Designing a minibinder against a Nitrosopumilus output domain-containing protein

The target is a Nitrosopumilus output domain-containing protein from Nitrososphaerota.

Target sequence: MRDLLKQYQCGELGYGDDRIKKALVTVTIEKILLDMGKTVYDKVIEKLNKNYNCYLTDCYENPEYLSKLLNELFGNASRSITKSIAEHLTEFETKESISRFVKVINH

Starting binder sequence: ESAMVRIMREVARRIGERHPEFGRVAEEYVREKEAEGEEEFSEEEMETYRMMRPMLEILEEMQ

Predicted starting complex, target first:
Amino acid sequence: MRDLLKQYQCGELGYGDDRIKKALVTVTIEKILLDMGKTVYDKVIEKLNKNYNCYLTDCYENPEYLSKLLNELFGNASRSITKSIAEHLTEFETKESISRFVKVINH
Amino acid sequence: ESAMVRIMREVARRIGERHPEFGRVAEEYVREKEAEGEEEFSEEEMETYRMMRPMLEILEEMQ
């Protein structure tokens, strides 16, 4: 089911909508990866843990982890993945933290 | 409780049916806003609701 998501503790990194923004970005990444396949999803989770000792939710504050990892795994194809993630977040880019996330993963 | 709080609580509950951790986060947000006792939501709170609704839609697509 979603046992891997139970490892993603949404700590109190702030109040108000920051926790909601983190959750939205995390769910978006998860959707795009799972649309590609469970094997892809599991590999990304594994690599985040091995390379950065972190969880998927940590990509919100560390978008470079995701972009570097996707490039390692998929080379030039990683651009279509990060573009798909960004497209789902376009309407929220009025929020500075989300705009920053999108800019980083597409560089 | 205001109509907006009621709507946000229902969305948070449905998020939690699919993703307990994010549902808890959303429900805690709604509880904090209910405790403030304001009848109108600020622009920031409305923007937060606009993020919660798509989050639920994404989770529903994953099922």

All structures and binding effects described here are computed, and none has been measured.

The first mutant, R50->Y in the binder's third helix, is predicted to leave the stability of the complex about unchanged. Arginine and tyrosine both only graze target F92, so the ring finds little to do here. The starting design remains the running best.

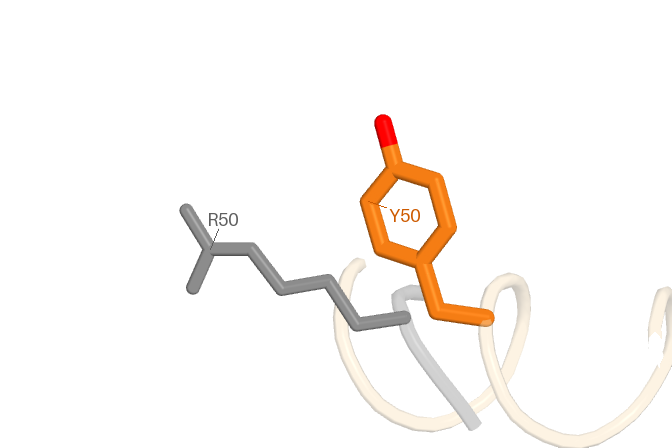
R50->Y, with no target residue near enough to draw; close-ups show the old side chain in gray, the new one in orange and target residues in blue. Dashes in these pictures mark polar contacts in a single prediction; the text goes by what most predictions agree on, which may be fewer bonds.

M62->D, near the end of the same helix, is predicted to destabilize the complex. Methionine lies against target E30 and K31, whereas the mutant cannot be placed reliably on the target. Aspartate is short and would bring a negative charge near E30, which may explain the loss.

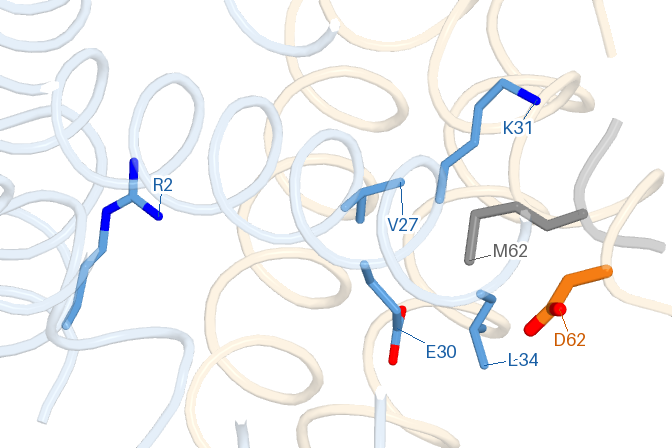
M62->D with target V27, E30, K31 and L34.

For E21->P + E32->F, both in the second helix, the prediction is a destabilized complex, with no dependable binding mode. Binder E21 only brushes target K6 and Q9, while E32 forms a salt bridge with target R19. Phenylalanine cannot keep that bridge, and proline restricts the backbone, so either could be responsible.

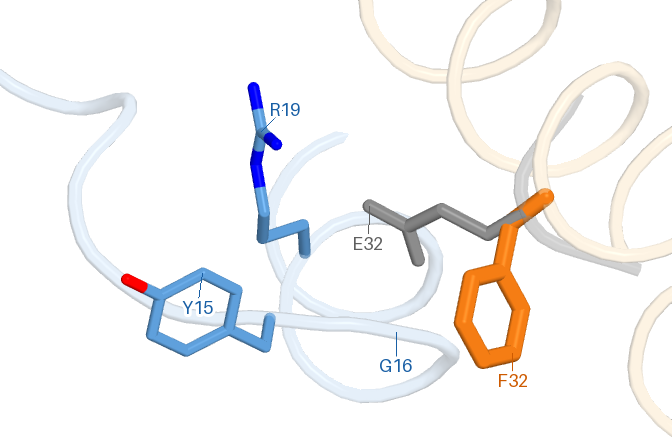
E32->F with target Y15, G16 and R19.

E21->Y has essentially no predicted effect on stability. The tyrosine rests on target Y8 and L13 and hydrogen bonds to the backbone of target Q9, and binder H19 and F22 also reach Y8. New contacts do not guarantee a gain, and the mutation is not kept.

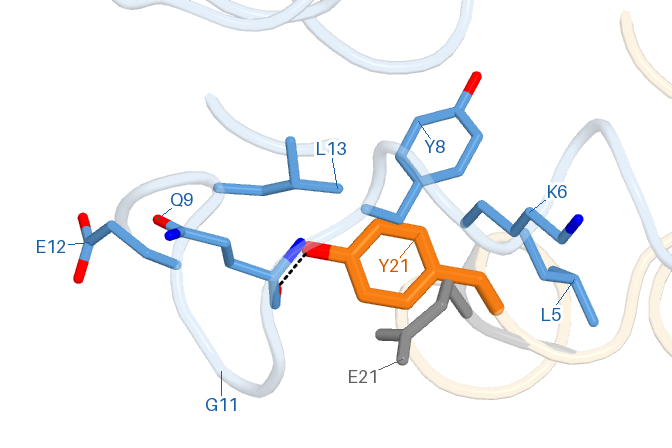
E21->Y with target residues including K6, Y8, Q9 and L13.

F22->L + E61->Q is predicted to destabilize the complex greatly. F22, in the binder's second helix, covers target A23, T26, V27 and T57, and E61, in the third, pairs with target K31. The mutant has no reliable placement. It gives up both an aromatic ring and a charge, and their costs cannot be separated.

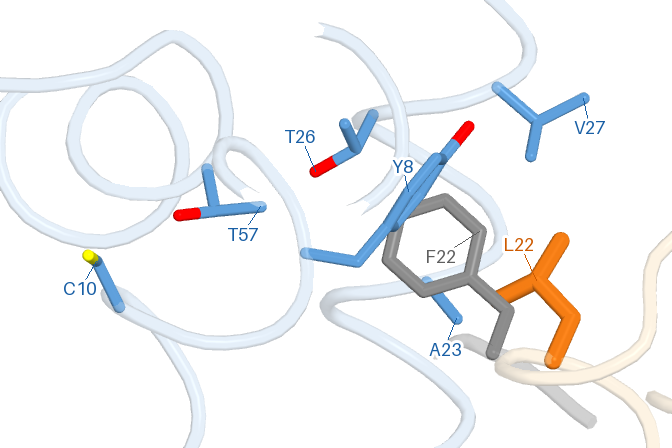
F22->L with target residues including A23, T26, V27 and T57.

M52->F, in the third helix, is predicted to stabilize the complex greatly. Both side chains contact target I20, so the partner stays the same. A broad, rigid ring probably covers this hydrophobic residue better than a flexible methionine does. This mutant becomes the running best.

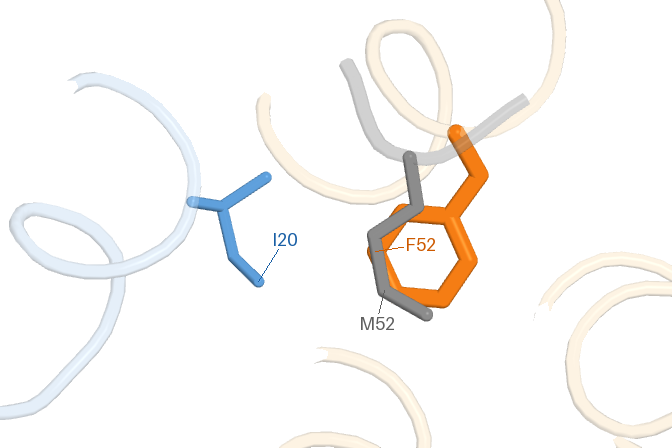
M52->F with target I20.

With V30->A in the second helix, the model predicts a stabilized complex. Neither residue touches the target consistently, but the interface rearranges. Binder I15 meets target V27, binder R18 bridges to target E30, and binder H19 meets target T26. Meanwhile binder F22 and L59 leave V27, and Y29 stops resting on target D17. Alanine is small and favors helices, so it may let the binder's helices settle differently. It joins F52 in the running best.

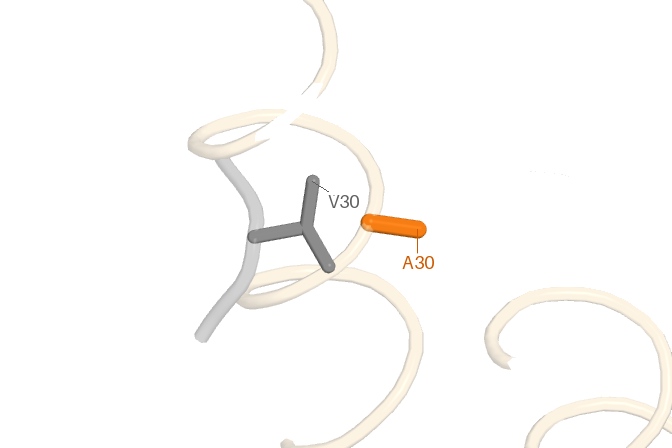
V30->A, with no target residue near enough to draw.

E36->R + E47->Y is predicted to stabilize the complex. Position 36, in the second helix, has no lasting target contact before or after. In the third helix, Y47 gives up the glutamate's salt bridge to target K95, but lies against target K21, F92 and K95 and hydrogen bonds to the F92 backbone. Elsewhere, binder Y29 trades target G16 for L13 and changes its hydrogen bonding to D17, and binder I58 reaches target H88. A ring suits the aromatic and lysine carbons around position 47, but neither mutation is tested alone, so the credit is shared. Both enter the running best.

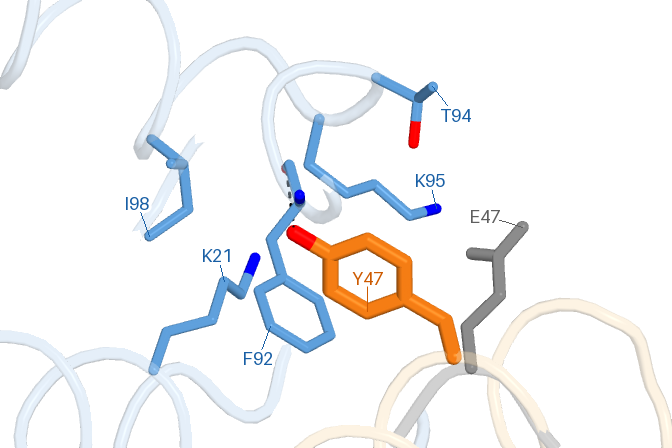
E47->Y with target K21, F92, T94, K95 and I98.

Predicted stability is about the same with A26->S. Both small side chains in the second helix barely reach target I20, and the hydroxyl gains no evident partner. The running best keeps alanine.

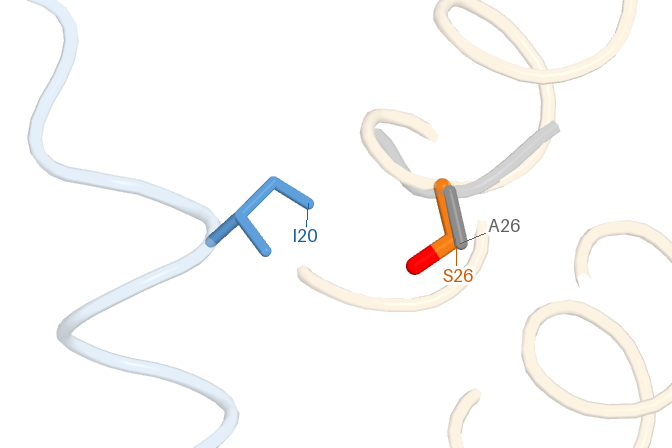
A26->S with target I20.

V25->T, one position earlier, is predicted to destabilize the complex severely. Valine sits against target R19 and I20, while threonine holds no consistent contact. The binder shifts, its E28 loses a salt bridge to R19, and its Y29 lets go of target L13 and D17. The two side chains are similar in shape, so the likely problem is a hydroxyl where a nonpolar methyl fits.

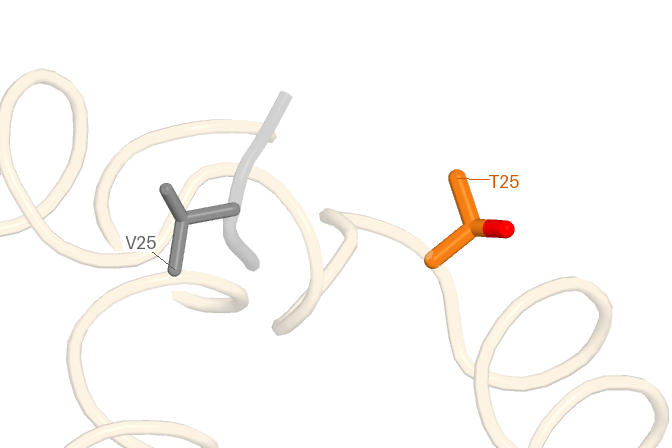
V25->T, with the old binder laid onto the new pose and no target residue near enough to draw.

I15->F + F22->Y gives a predicted destabilization. In the first helix, F15 keeps the isoleucine's contact with target V27 and adds target A23. Y22 still covers target K22, A23 and T26, but now hydrogen bonds to target T57 where phenylalanine lay against it. Binder L59 also regains V27. These contacts do not explain the loss or show which mutation causes it.

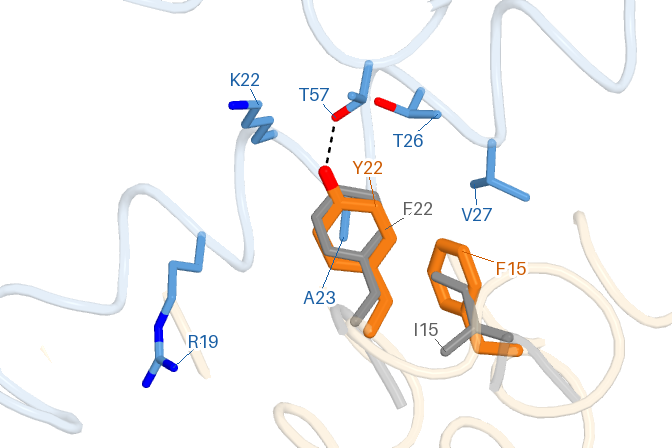
F22->Y and I15->F with target K22, A23, T26, V27 and T57.

E28->K, in the second helix, is predicted to destabilize the complex strongly. The glutamate forms a salt bridge with target R19. With lysine, the binder adopts a different pose, and the new side chain ends up near target K31, another positive charge. The acid probably helps hold the binder in register.

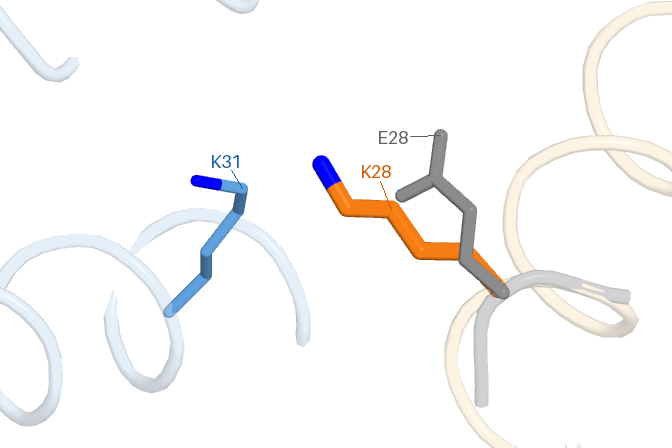
E28->K with target K31, the old binder laid onto the new pose.

A large destabilization is predicted for R18->K + E44->K, and the binding mode becomes uncertain. In the running best, R18 in the first helix pairs with target E30, and E44 in the third pairs with target K95. K18 preserves its charge while K44 reverses one, making position 44 the likelier culprit, though this mutant cannot establish that.

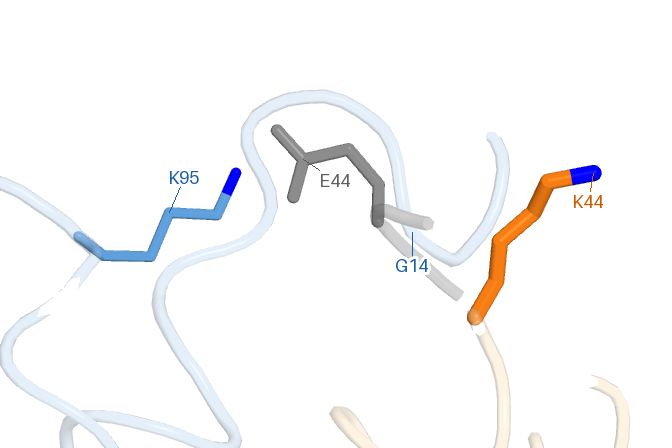
E44->K with target G14 and K95, the mutant laid onto the earlier design's pose.

F22->A + M62->L is predicted to destabilize the complex greatly. Of the target patch formed by K22, A23, T26 and T57, alanine reaches only A23. Leucine keeps target E30 but exchanges K31 for L34. The binder shifts, and its Y29 and E61 no longer rest on target L13 and K31, respectively. Losing the ring is a plausible cause, but the leucine may contribute.

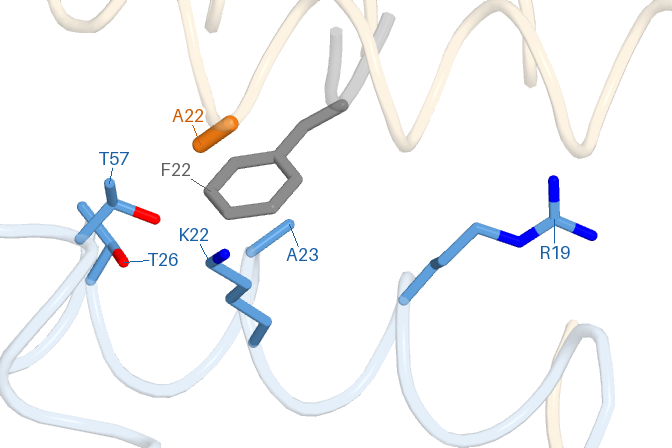
F22->A with target R19, K22, A23, T26 and T57.

Y29->H, in the second helix, makes little predicted difference. Tyrosine contacts target L13 and I20 and hydrogen bonds to D17 and the G14 backbone. Histidine keeps I20, lies against target G16 and bonds to its backbone. This target loop seems to accept either polar ring, and the running best retains tyrosine.

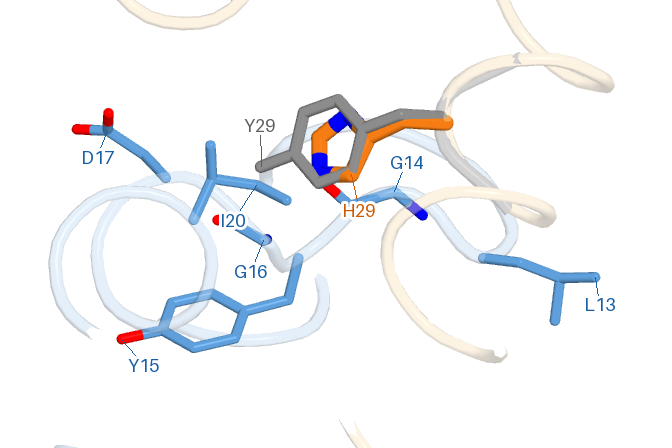
Y29->H with target L13, G14, G16, D17 and I20.

F22->E is predicted to destabilize the complex sharply. Glutamate keeps only target T57 from the patch that the ring covers. Binder V25 loses target I20, Y29 loses target L13 and D17, and E44 approaches the like charge of D17. This single mutation shows that position 22 matters in itself, probably because the patch favors a broad nonpolar face.

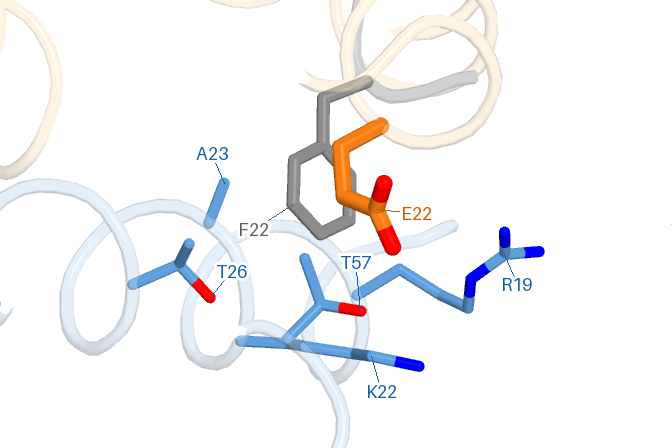
F22->E with target R19, K22, A23, T26 and T57.

For F22->V + R50->H, the model predicts a greatly destabilized complex and finds no trustworthy placement. Binder R50 only skims target E91 and F92, and its earlier replacement by tyrosine was neutral. Suspicion therefore falls on valine, which is hydrophobic but probably too small to replace the ring.

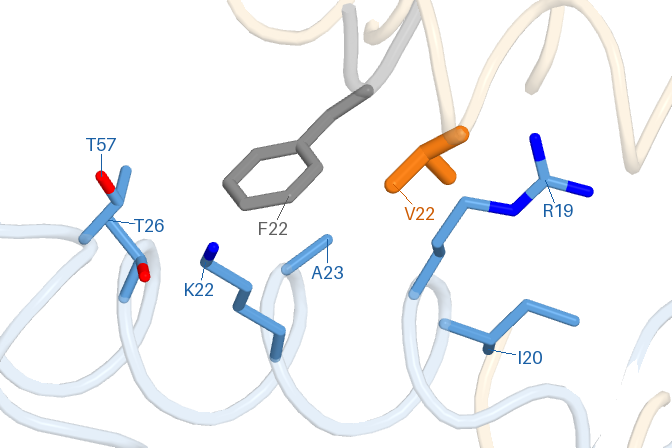
F22->V with target residues including K22, A23, T26 and T57.

V25->E + Y29->V is predicted to destabilize the complex strongly. E25 touches target R19 but loses I20, and V29 keeps target I20 but loses L13 and the hydrogen bonds to the loop. Binder M55 gains target V27, while binder E28 loses its bridge to R19 and H19 no longer rests on target T26 and E30. The result fits a preference for a nonpolar residue at 25, although removing the ring at 29 may also cost stability.

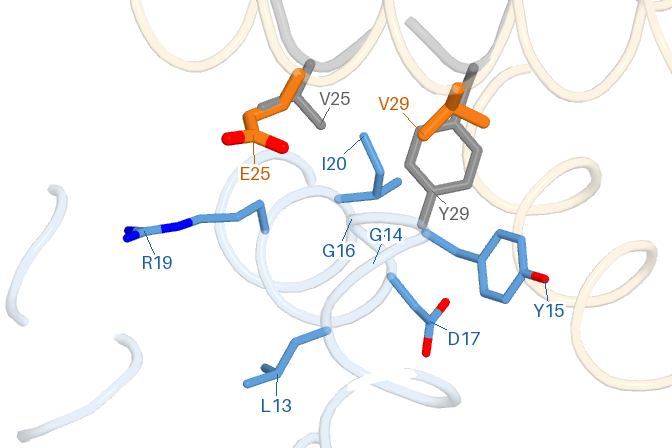
Y29->V and V25->E with target residues including L13, G14, D17, R19 and I20.

The best design overall carries M52->F + V30->A + E36->R + E47->Y. It is predicted to form a far more stable complex than the starting design, and its interface is modelled with confidence.

Final binder sequence: ESAMVRIMREVARRIGERHPEFGRVAEEYAREKEARGEEEFSEEEMYTYRMFRPMLEILEEMQ

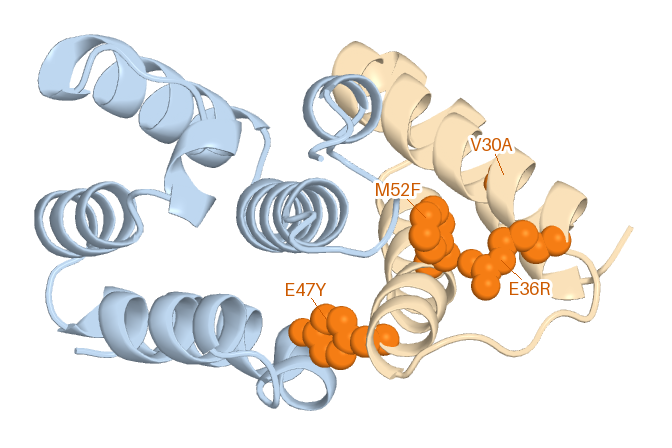
The final complex, with the target pale blue, the binder pale orange and the side chains that differ from the start as orange spheres.

The predictions favor a binder that covers the target's helical surface from I20 to V27 with nonpolar side chains. The clearest preferences are phenylalanine at binder position 52 against target I20, valine at 25 against target R19 and I20, and phenylalanine at 22 across target K22, A23, T26 and T57. Binder I15, M51, M55 and I58 extend this cover, though their individual contributions are not isolated. Binder M62 supplies a long, uncharged side chain against target E30 and K31.

Around this center, the predictions favor an acid at binder 28 facing target R19. Binder R18, E44 and E61 pair with target E30, K95 and K31, respectively, but are tested only in double mutants. Tyrosine or histidine suits binder 29 beside the target loop from L13 to D17. Away from the contacts, alanine is favored at binder 30. Tyrosine at 47, against target F92 and K95, is favored in combination with arginine at 36.

The changes to avoid, by these predictions, are a smaller or charged residue at binder 22, a polar one at 25, a positive charge at 28 or probably 44, and aspartate at 62. Tyrosine at the peripheral positions 21 and 50 brings no predicted benefit.